Designing a minibinder against a bacterial cupin domain

How does a small helical protein grip a surface where aromatic rings, exposed backbone and charged groups lie side by side? Rings can be buried, but any polar group covered along with them gives up water and needs a new partner. This is the problem posed by our target, a cupin type-2 domain-containing protein from bacteria. Nothing here is measured in the lab: structures and outcomes alike are computed predictions.

The target sequence is MIKRTYEELEPYFPAGHFGVTCKRYHGKDETGAQKFWIGVSEFEPDGGADWAYDDNPLEKVYFVLEGEMTVTDKDGNKYVIHKNESISFPPNEGRGLKNESGKPAKMLVIINYPDAQ

The starting binder, of 88 residues, is QALSEAERAYSVIGRLIYEFRKEHGLSFREFKAIMARALAGEGSRSEAEVKRAALAYLRARIRELLGIDVSDEELERLIRRHLQLPPR

Backbone model:
Amino acid sequence: MIKRTYEELEPYFPAGHFGVTCKRYHGKDETGAQKFWIGVSEFEPDGGADWAYDDNPLEKVYFVLEGEMTVTDKDGNKYVIHKNESISFPPNEGRGLKNESGKPAKMLVIINYPDAQ
Amino acid sequence: QALSEAERAYSVIGRLIYEFRKEHGLSFREFKAIMARALAGEGSRSEAEVKRAALAYLRARIRELLGIDVSDEELERLIRRHLQLPPR
Repeated sequence: MIKRTYEELEPYFPAGHFGVTCKRYHGKDETGAQKFWIGVSEFEPDGGADWAYDDNPLEKVYFVLEGEMTVTDKDGNKYVIHKNESISFPPNEGRGLKNESGKPAKMLVIINYPDAQ
Repeated sequence: QALSEAERAYSVIGRLIYEFRKEHGLSFREFKAIMARALAGEGSRSEAEVKRAALAYLRARIRELLGIDVSDEELERLIRRHLQLPPR
């Protein structure tokens, strides 16, 4: 088993993300996980990510740990995900993502590997 | 299609803006507000200094990481894009 701590992890800043600090806890390159990747993203007020994943085979789950996050679908509909709530995305379903709450938010991100066995 | 120099620069801009903000004690919202005014030529003298320092830092770090020289005009466009500000 492999334990990871907040303090040991390098901040990570994916392209198209703004006002957010991400940390990669487990995954193939991080801990040898074979089926999924797990990270935590901390969004400042107005932090978020550009539209993405509309042509991408990954499945994703967002679980809000603190605060709240707003997800936007392809039609512009907004879904507020509160603390202890989650939203999942099938392959190729795009999303917009932003912290519109005026307070900090923390979100668990779970992503599959395309060739998980 | 191959990434342009501008798209390559954009790929690191979030990290570099975070580094600059952390060094200057600025939140994302504070930095965005300063840059919105300064890029429009409407900020205080101190806000104009923050913009100048940020541009200098970003240009130097982009050159260091990618070997790319980005014009002030292009760098301001990338900053507006990253901060979700309207184009000028």

At the start, Arg15 and Tyr18 in the binder's first helix rest against target Phe13, while Arg21 forms a salt bridge with target Glu44. In the second helix, Phe28 lies against target Phe18, Gly19, Glu44 and Asp46, with a backbone hydrogen bond to Glu44. Binder Arg29 pairs with target Asp46, and binder Lys32 sits near the like charge of target Lys98. Binder His82, in the fourth helix, and Gln84, in a loop, both touch target Phe18, and Gln84 also hydrogen bonds to target Asp50.

Each round makes substitutions in the binder and compares the result with the current lead, the best design so far.

Round 1 tests R29Y, which is predicted to be strongly affinity-reducing. Arg29 has a salt bridge to target Asp46, whereas the tyrosine finds no stable partner. Binder Lys32 takes over the pairing with Asp46, so the acid is still served, and the contacts leave open whether the lost arginine or the added ring does the harm. The starting design remains the lead.

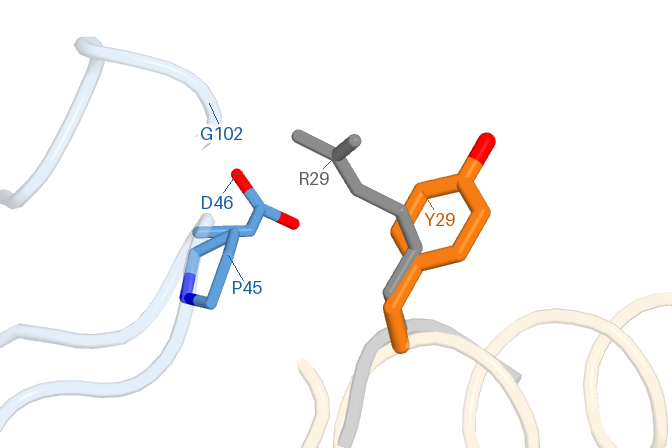
R29Y near target Pro45, Asp46 and Gly102, with the old side chain in gray, the new one in orange and target residues in blue. Each close-up shows one of several predicted models, with close polar atoms joined by dashes; the text goes by what most predictions agree on, which may be fewer bonds.

Round 2 makes G14L/F28L, and predicted affinity is severely compromised. In the lead, Gly14 in the first helix only grazes target Phe13, while Phe28 touches four target residues. The variant cannot be placed reliably on the target, so we have no new contacts to read and cannot divide the blame.

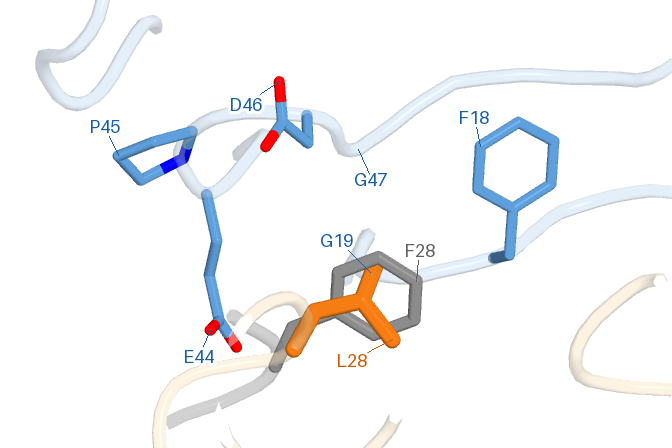
F28L beside target Phe18, Gly19, Glu44 and Asp46.

In round 3, the predicted effect of Y18Q on binding is negative. Glutamine still lies against target Phe13 and even adds a hydrogen bond to target Thr21. A plausible reading is that a flexible amide covers a phenyl ring less well than tyrosine does, and that the new bond, which must compete with water, cannot make up the difference.

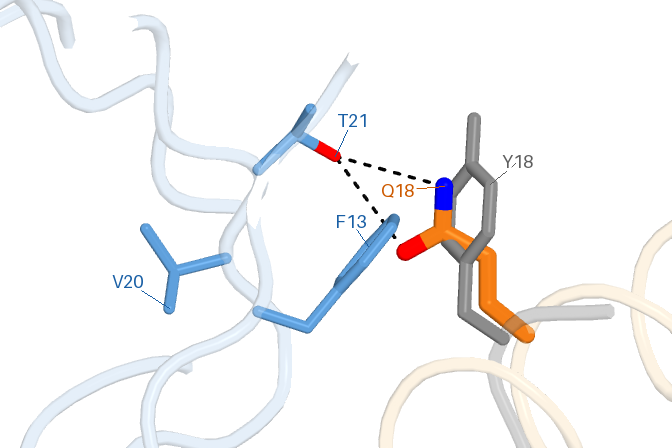
Y18Q with target Phe13, Val20 and Thr21.

Round 4 tries Y10W, and the predicted outcome is a gain of affinity. Tyr10, in the first helix, brushes target Gly16 and Asp50; tryptophan brushes these and Ala15 too. The larger ring may shelter a little more of the target loop, but such light contacts hardly explain the gain. Trp10 is carried forward in the new lead.

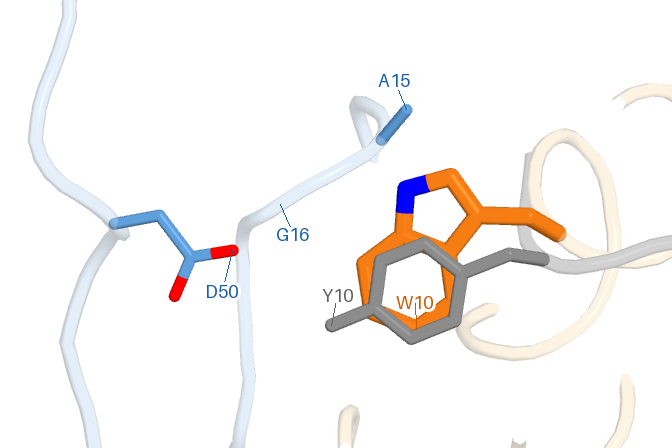
Y10W near target Ala15, Gly16 and Asp50.

In round 5, our model suggests that S27K/H82R greatly hinders recognition of the target. Binder Ser27, in a loop, makes only glancing contact with target Glu44, and His82 lies on target Phe18. With two long, positive side chains in their place, no convincing complex emerges. Either could be responsible, but evidently adding positive charge near an acid is no guarantee of improvement.

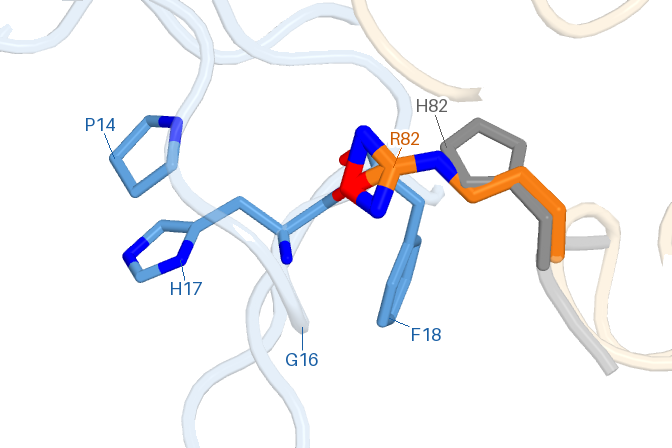
H82R with target Pro14, Gly16, His17 and Phe18.

Round 6 brings R15V/F28I, predicted to be strongly affinity-reducing. Valine keeps the contact that Arg15 makes with target Phe13. Isoleucine keeps target Gly19, Glu44 and the backbone hydrogen bond, but loses Phe18 and Asp46. A short, branched side chain seems unable to span what the flat ring covers, although the valine may share in the loss.

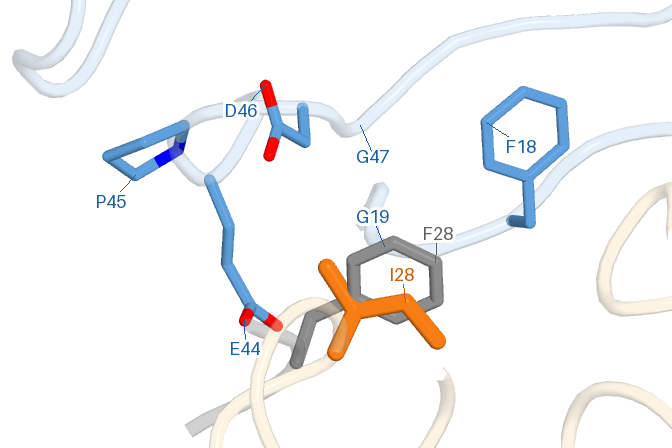
F28I beside target Phe18, Gly19, Glu44 and Asp46.

Round 7 introduces G14P/H82Q, and predicted affinity is improved. Where glycine scarcely reaches target Phe13, proline settles against it. Proline often strains a helix, but its ring is a good partner for an aromatic face. Glutamine exchanges the histidine's contact with target Phe18 for a hydrogen bond to the backbone of target His17. Either change could contribute, and both join Trp10 in the current lead.

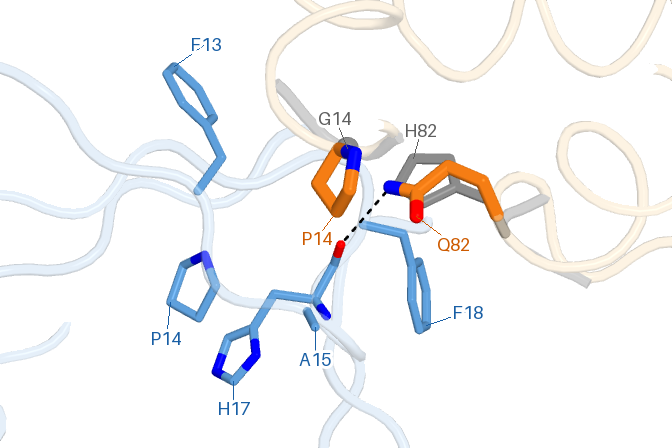
G14P/H82Q with target Phe13, Pro14, His17 and Phe18.

In round 8, the predicted effect of F28S on binding is strongly negative. Serine is far too small to replace the ring across target Phe18, Gly19, Glu44 and Asp46, and the variant has no dependable binding position. Since this substitution stands alone, it gives direct reason to regard the Phe28 side chain as an anchor.

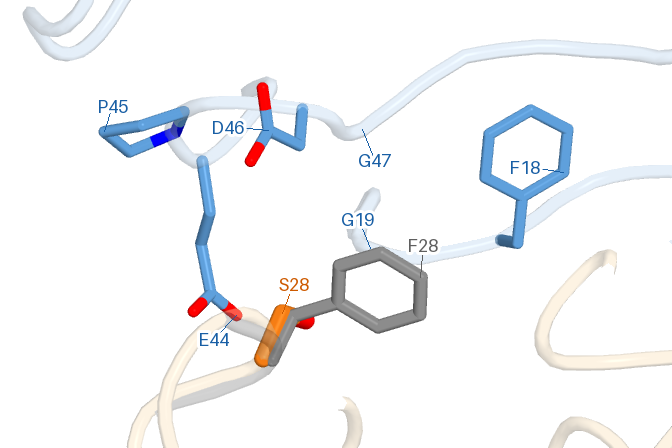
F28S laid onto the earlier design's pose, beside target Phe18, Gly19, Glu44 and Asp46.

Round 9 tests Q84N, and the predicted outcome is a large loss of affinity. Asparagine offers the same amide on a chain one carbon shorter. It loses both the contact with target Phe18 and the hydrogen bond to target Asp50, and merely skims target Lys98. Binder Gln82 now touches Phe18, without rescuing the design. Reach appears to matter here as much as the functional group.

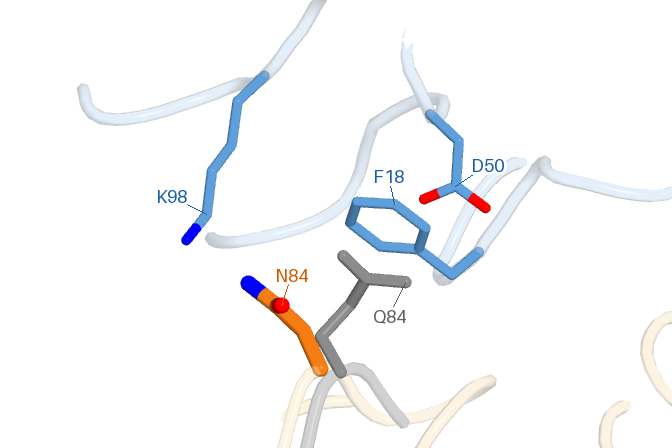
Q84N with target Phe18, Asp50 and Lys98.

In round 10, our model suggests that F28Y leaves recognition of the target about the same. Tyrosine still covers target Phe18, Gly19 and Asp46 and keeps the backbone hydrogen bond to Glu44, though it no longer packs against that residue. The shared aromatic ring is probably what counts, with the hydroxyl merely tolerated. The current lead keeps Phe28.

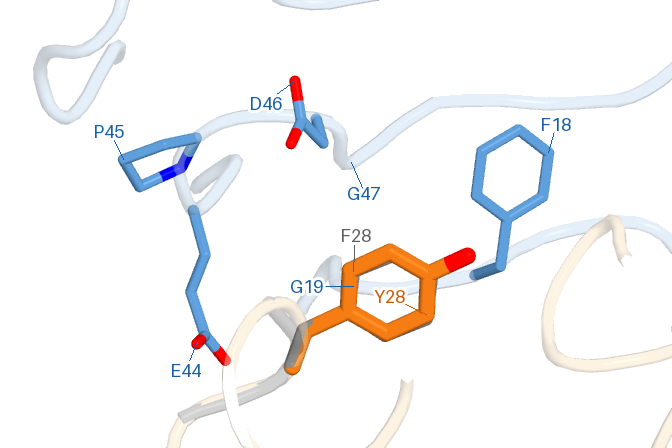
F28Y beside target Phe18, Gly19, Glu44 and Asp46.

Round 11 makes P14L/R15K, predicted to be strongly affinity-reducing. Both new residues still touch target Phe13, and leucine also reaches target His17, so the contacts do not explain the loss. Proline's rigidity or arginine's flat guanidinium group may be missed, but this pair cannot tell us which.

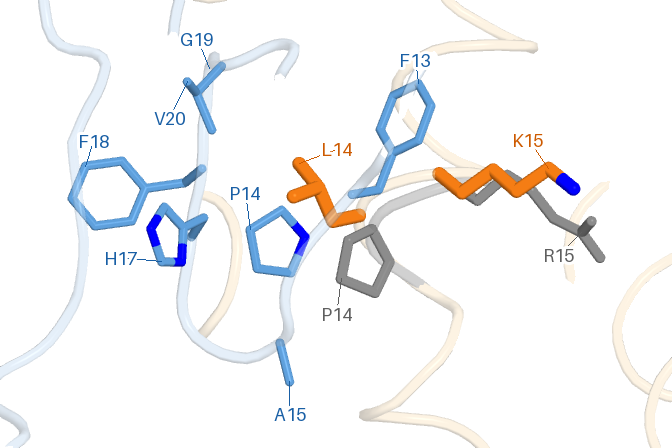
P14L/R15K with target Phe13, Pro14, Ala15 and His17.

Round 12 tries P14S, and predicted affinity is compromised. Serine stays against target Phe13 and adds hydrogen bonds to the backbone of target Pro14 and His17. As in round 3, extra hydrogen bonds accompany a poorer result. We can infer that the binder's proline contributes through its compact, rigid, nonpolar shape, which a hydroxyl does not replace.

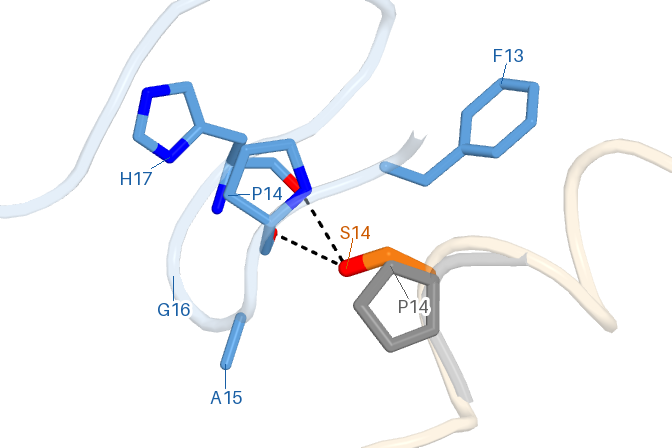
P14S with target Phe13, Pro14 and His17.

In round 13, the predicted effect of Y18R on binding is strongly negative. The tyrosine's contact with target Phe13 gives way to a complex too uncertain to interpret. Arginine can stack on aromatic rings in principle, but together with the glutamine result, this suggests that the position suits a ring better than a flexible polar chain.

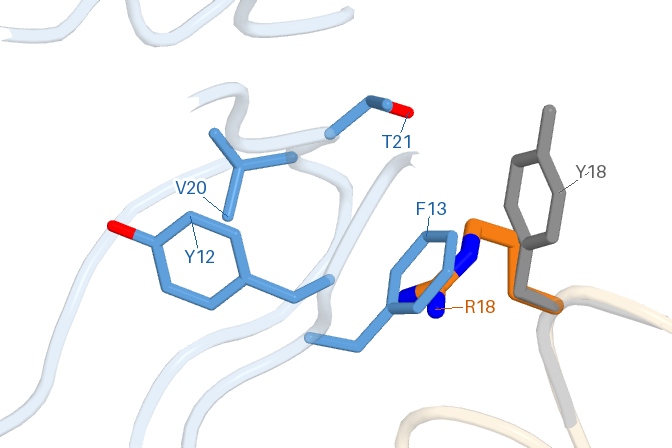
Y18R laid onto the earlier design's pose, near target Tyr12, Phe13, Val20 and Thr21.

Round 14 tests P14R/Y18W, and the predicted outcome is a large loss of affinity. Both replaced residues rest on target Phe13. Arginine now spreads over target Phe13, Pro14 and Ala15, hydrogen bonding to the backbone of the first two. Tryptophan keeps Phe13, reaches target Pro11 and hydrogen bonds to target Thr21. These richer contacts do not account for the result; perhaps two bulky neighbors disturb the seating of the helix.

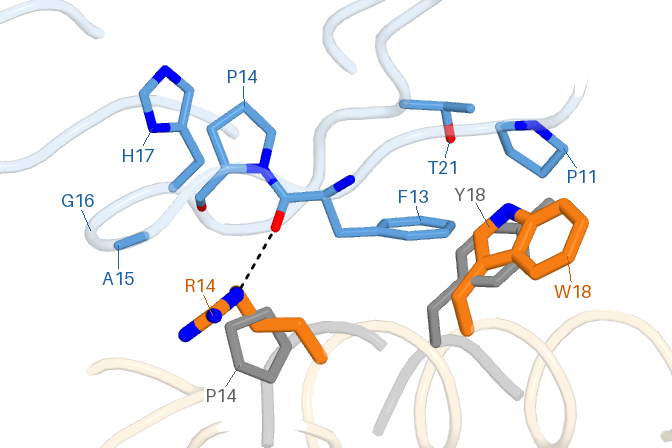
P14R/Y18W with target Pro11, Phe13, Pro14, Ala15 and Thr21.

In round 15, our model suggests that P14G/F28L greatly hinders recognition of the target. The pair removes the proline from target Phe13 and the aromatic ring from target Phe18 and Gly19, and no reliable arrangement is found. Earlier leads manage with Gly14, and round 2 also contains Leu28, so suspicion falls on the leucine, although it is never tested alone.

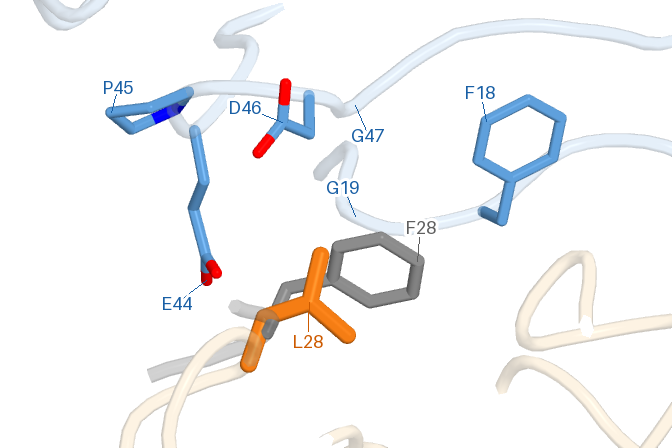
F28L with target Phe18, Gly19, Glu44 and Asp46.

Round 16 brings R21Q/Q82L, predicted to be strongly affinity-reducing. The salt bridge from Arg21 to target Glu44 dwindles to a faint touch with neutral glutamine. Leucine lies against target Phe18 but has no side-chain group to hydrogen bond with the backbone of target His17. Two polar links vanish together, and their separate costs are unknown.

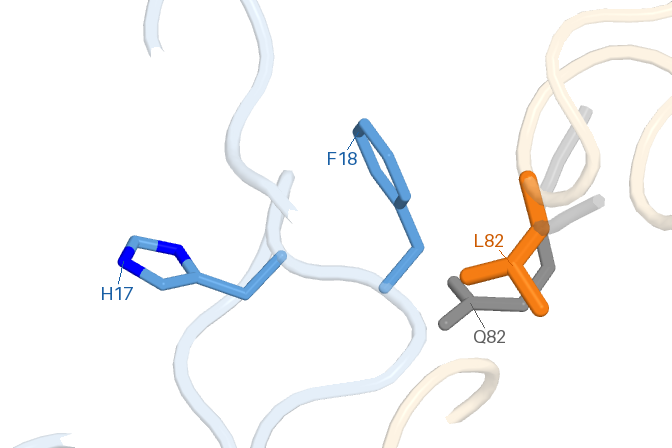
Q82L with target His17 and Phe18.

Round 17 makes Y18H/R29P, and predicted affinity is essentially unaltered. Histidine keeps a ring against target Phe13. Proline gives up the salt bridge to target Asp46 and lightly touches target Glu44 and Pro45, while binder Lys32 again pairs with Asp46. The Arg29 bridge therefore seems dispensable, at least in this combination, and the loss in round 1 may owe something to tyrosine itself. The current lead is unchanged.

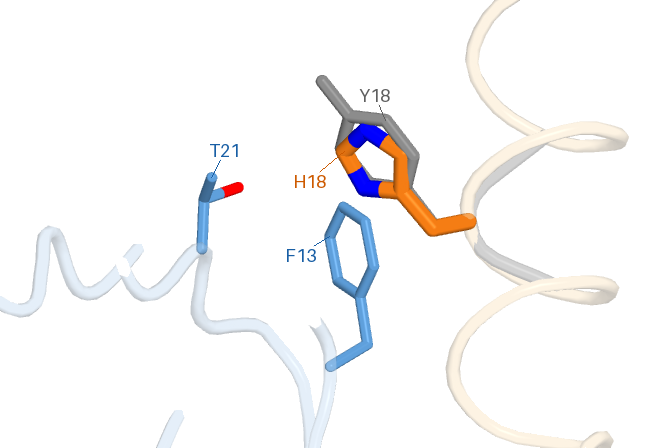
Y18H with target Phe13 and Thr21.

In round 18, the predicted effect of F28M/R29K on binding is strongly negative. Methionine is hydrophobic and lysine is positive, yet the contacts around target Phe18, Glu44 and Asp46 give way to no trustworthy complex. Since position 29 can accept proline, the missing ring at 28 is the likelier cause, though the pair does not prove it.

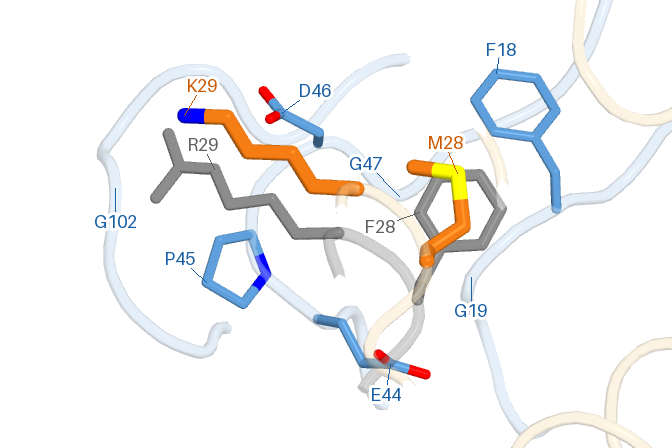
F28M/R29K with target Phe18, Gly19, Glu44 and Asp46.

The best design overall is the lead from round 7, carrying Y10W/G14P/H82Q. It is predicted to bind far better than the starting design, and its interface is modelled with confidence.

Its sequence is QALSEAERAWSVIPRLIYEFRKEHGLSFREFKAIMARALAGEGSRSEAEVKRAALAYLRARIRELLGIDVSDEELERLIRRQLQLPPR

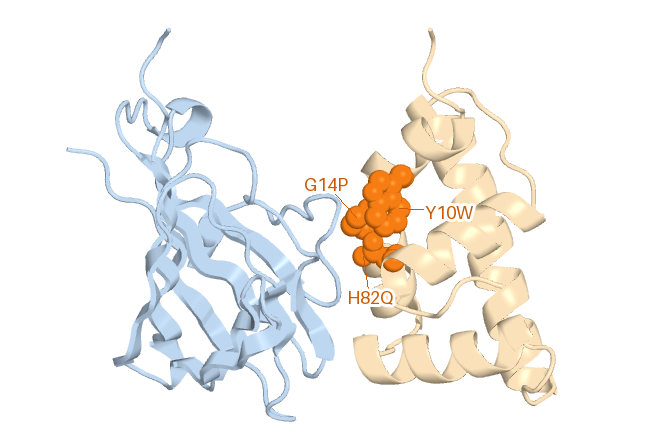
The whole final complex, with the target in pale blue, the binder in pale orange and the side chains that differ from the start as orange spheres.

What does this target want from a binder? The predictions favor, above all, an aromatic ring at binder position 28, phenylalanine or tyrosine, lying across target Phe18, Gly19 and Asp46 beside a backbone hydrogen bond to Glu44. Around target Phe13 they favor proline at binder position 14 and a modest ring at 18, tyrosine or possibly histidine. Arginine at 15 is worth keeping, although it is only ever changed in pairs. Tryptophan is preferred to tyrosine at 10, at the edge of the interface.

Among the polar positions, the predictions favor glutamine at binder position 84, long enough to reach target Phe18 and Asp50. With less certainty, they favor glutamine at 82 for the backbone of target His17 and arginine at 21 for target Glu44. Target Asp46 can pair with either Arg29 or Lys32 of the binder.

They argue against small or nonaromatic side chains at binder position 28, flexible polar ones at 18, tyrosine at 29 and a shorter amide at 84. Around target Phe13, they consistently favor keeping the snug existing rings over trading them for extra hydrogen bonds.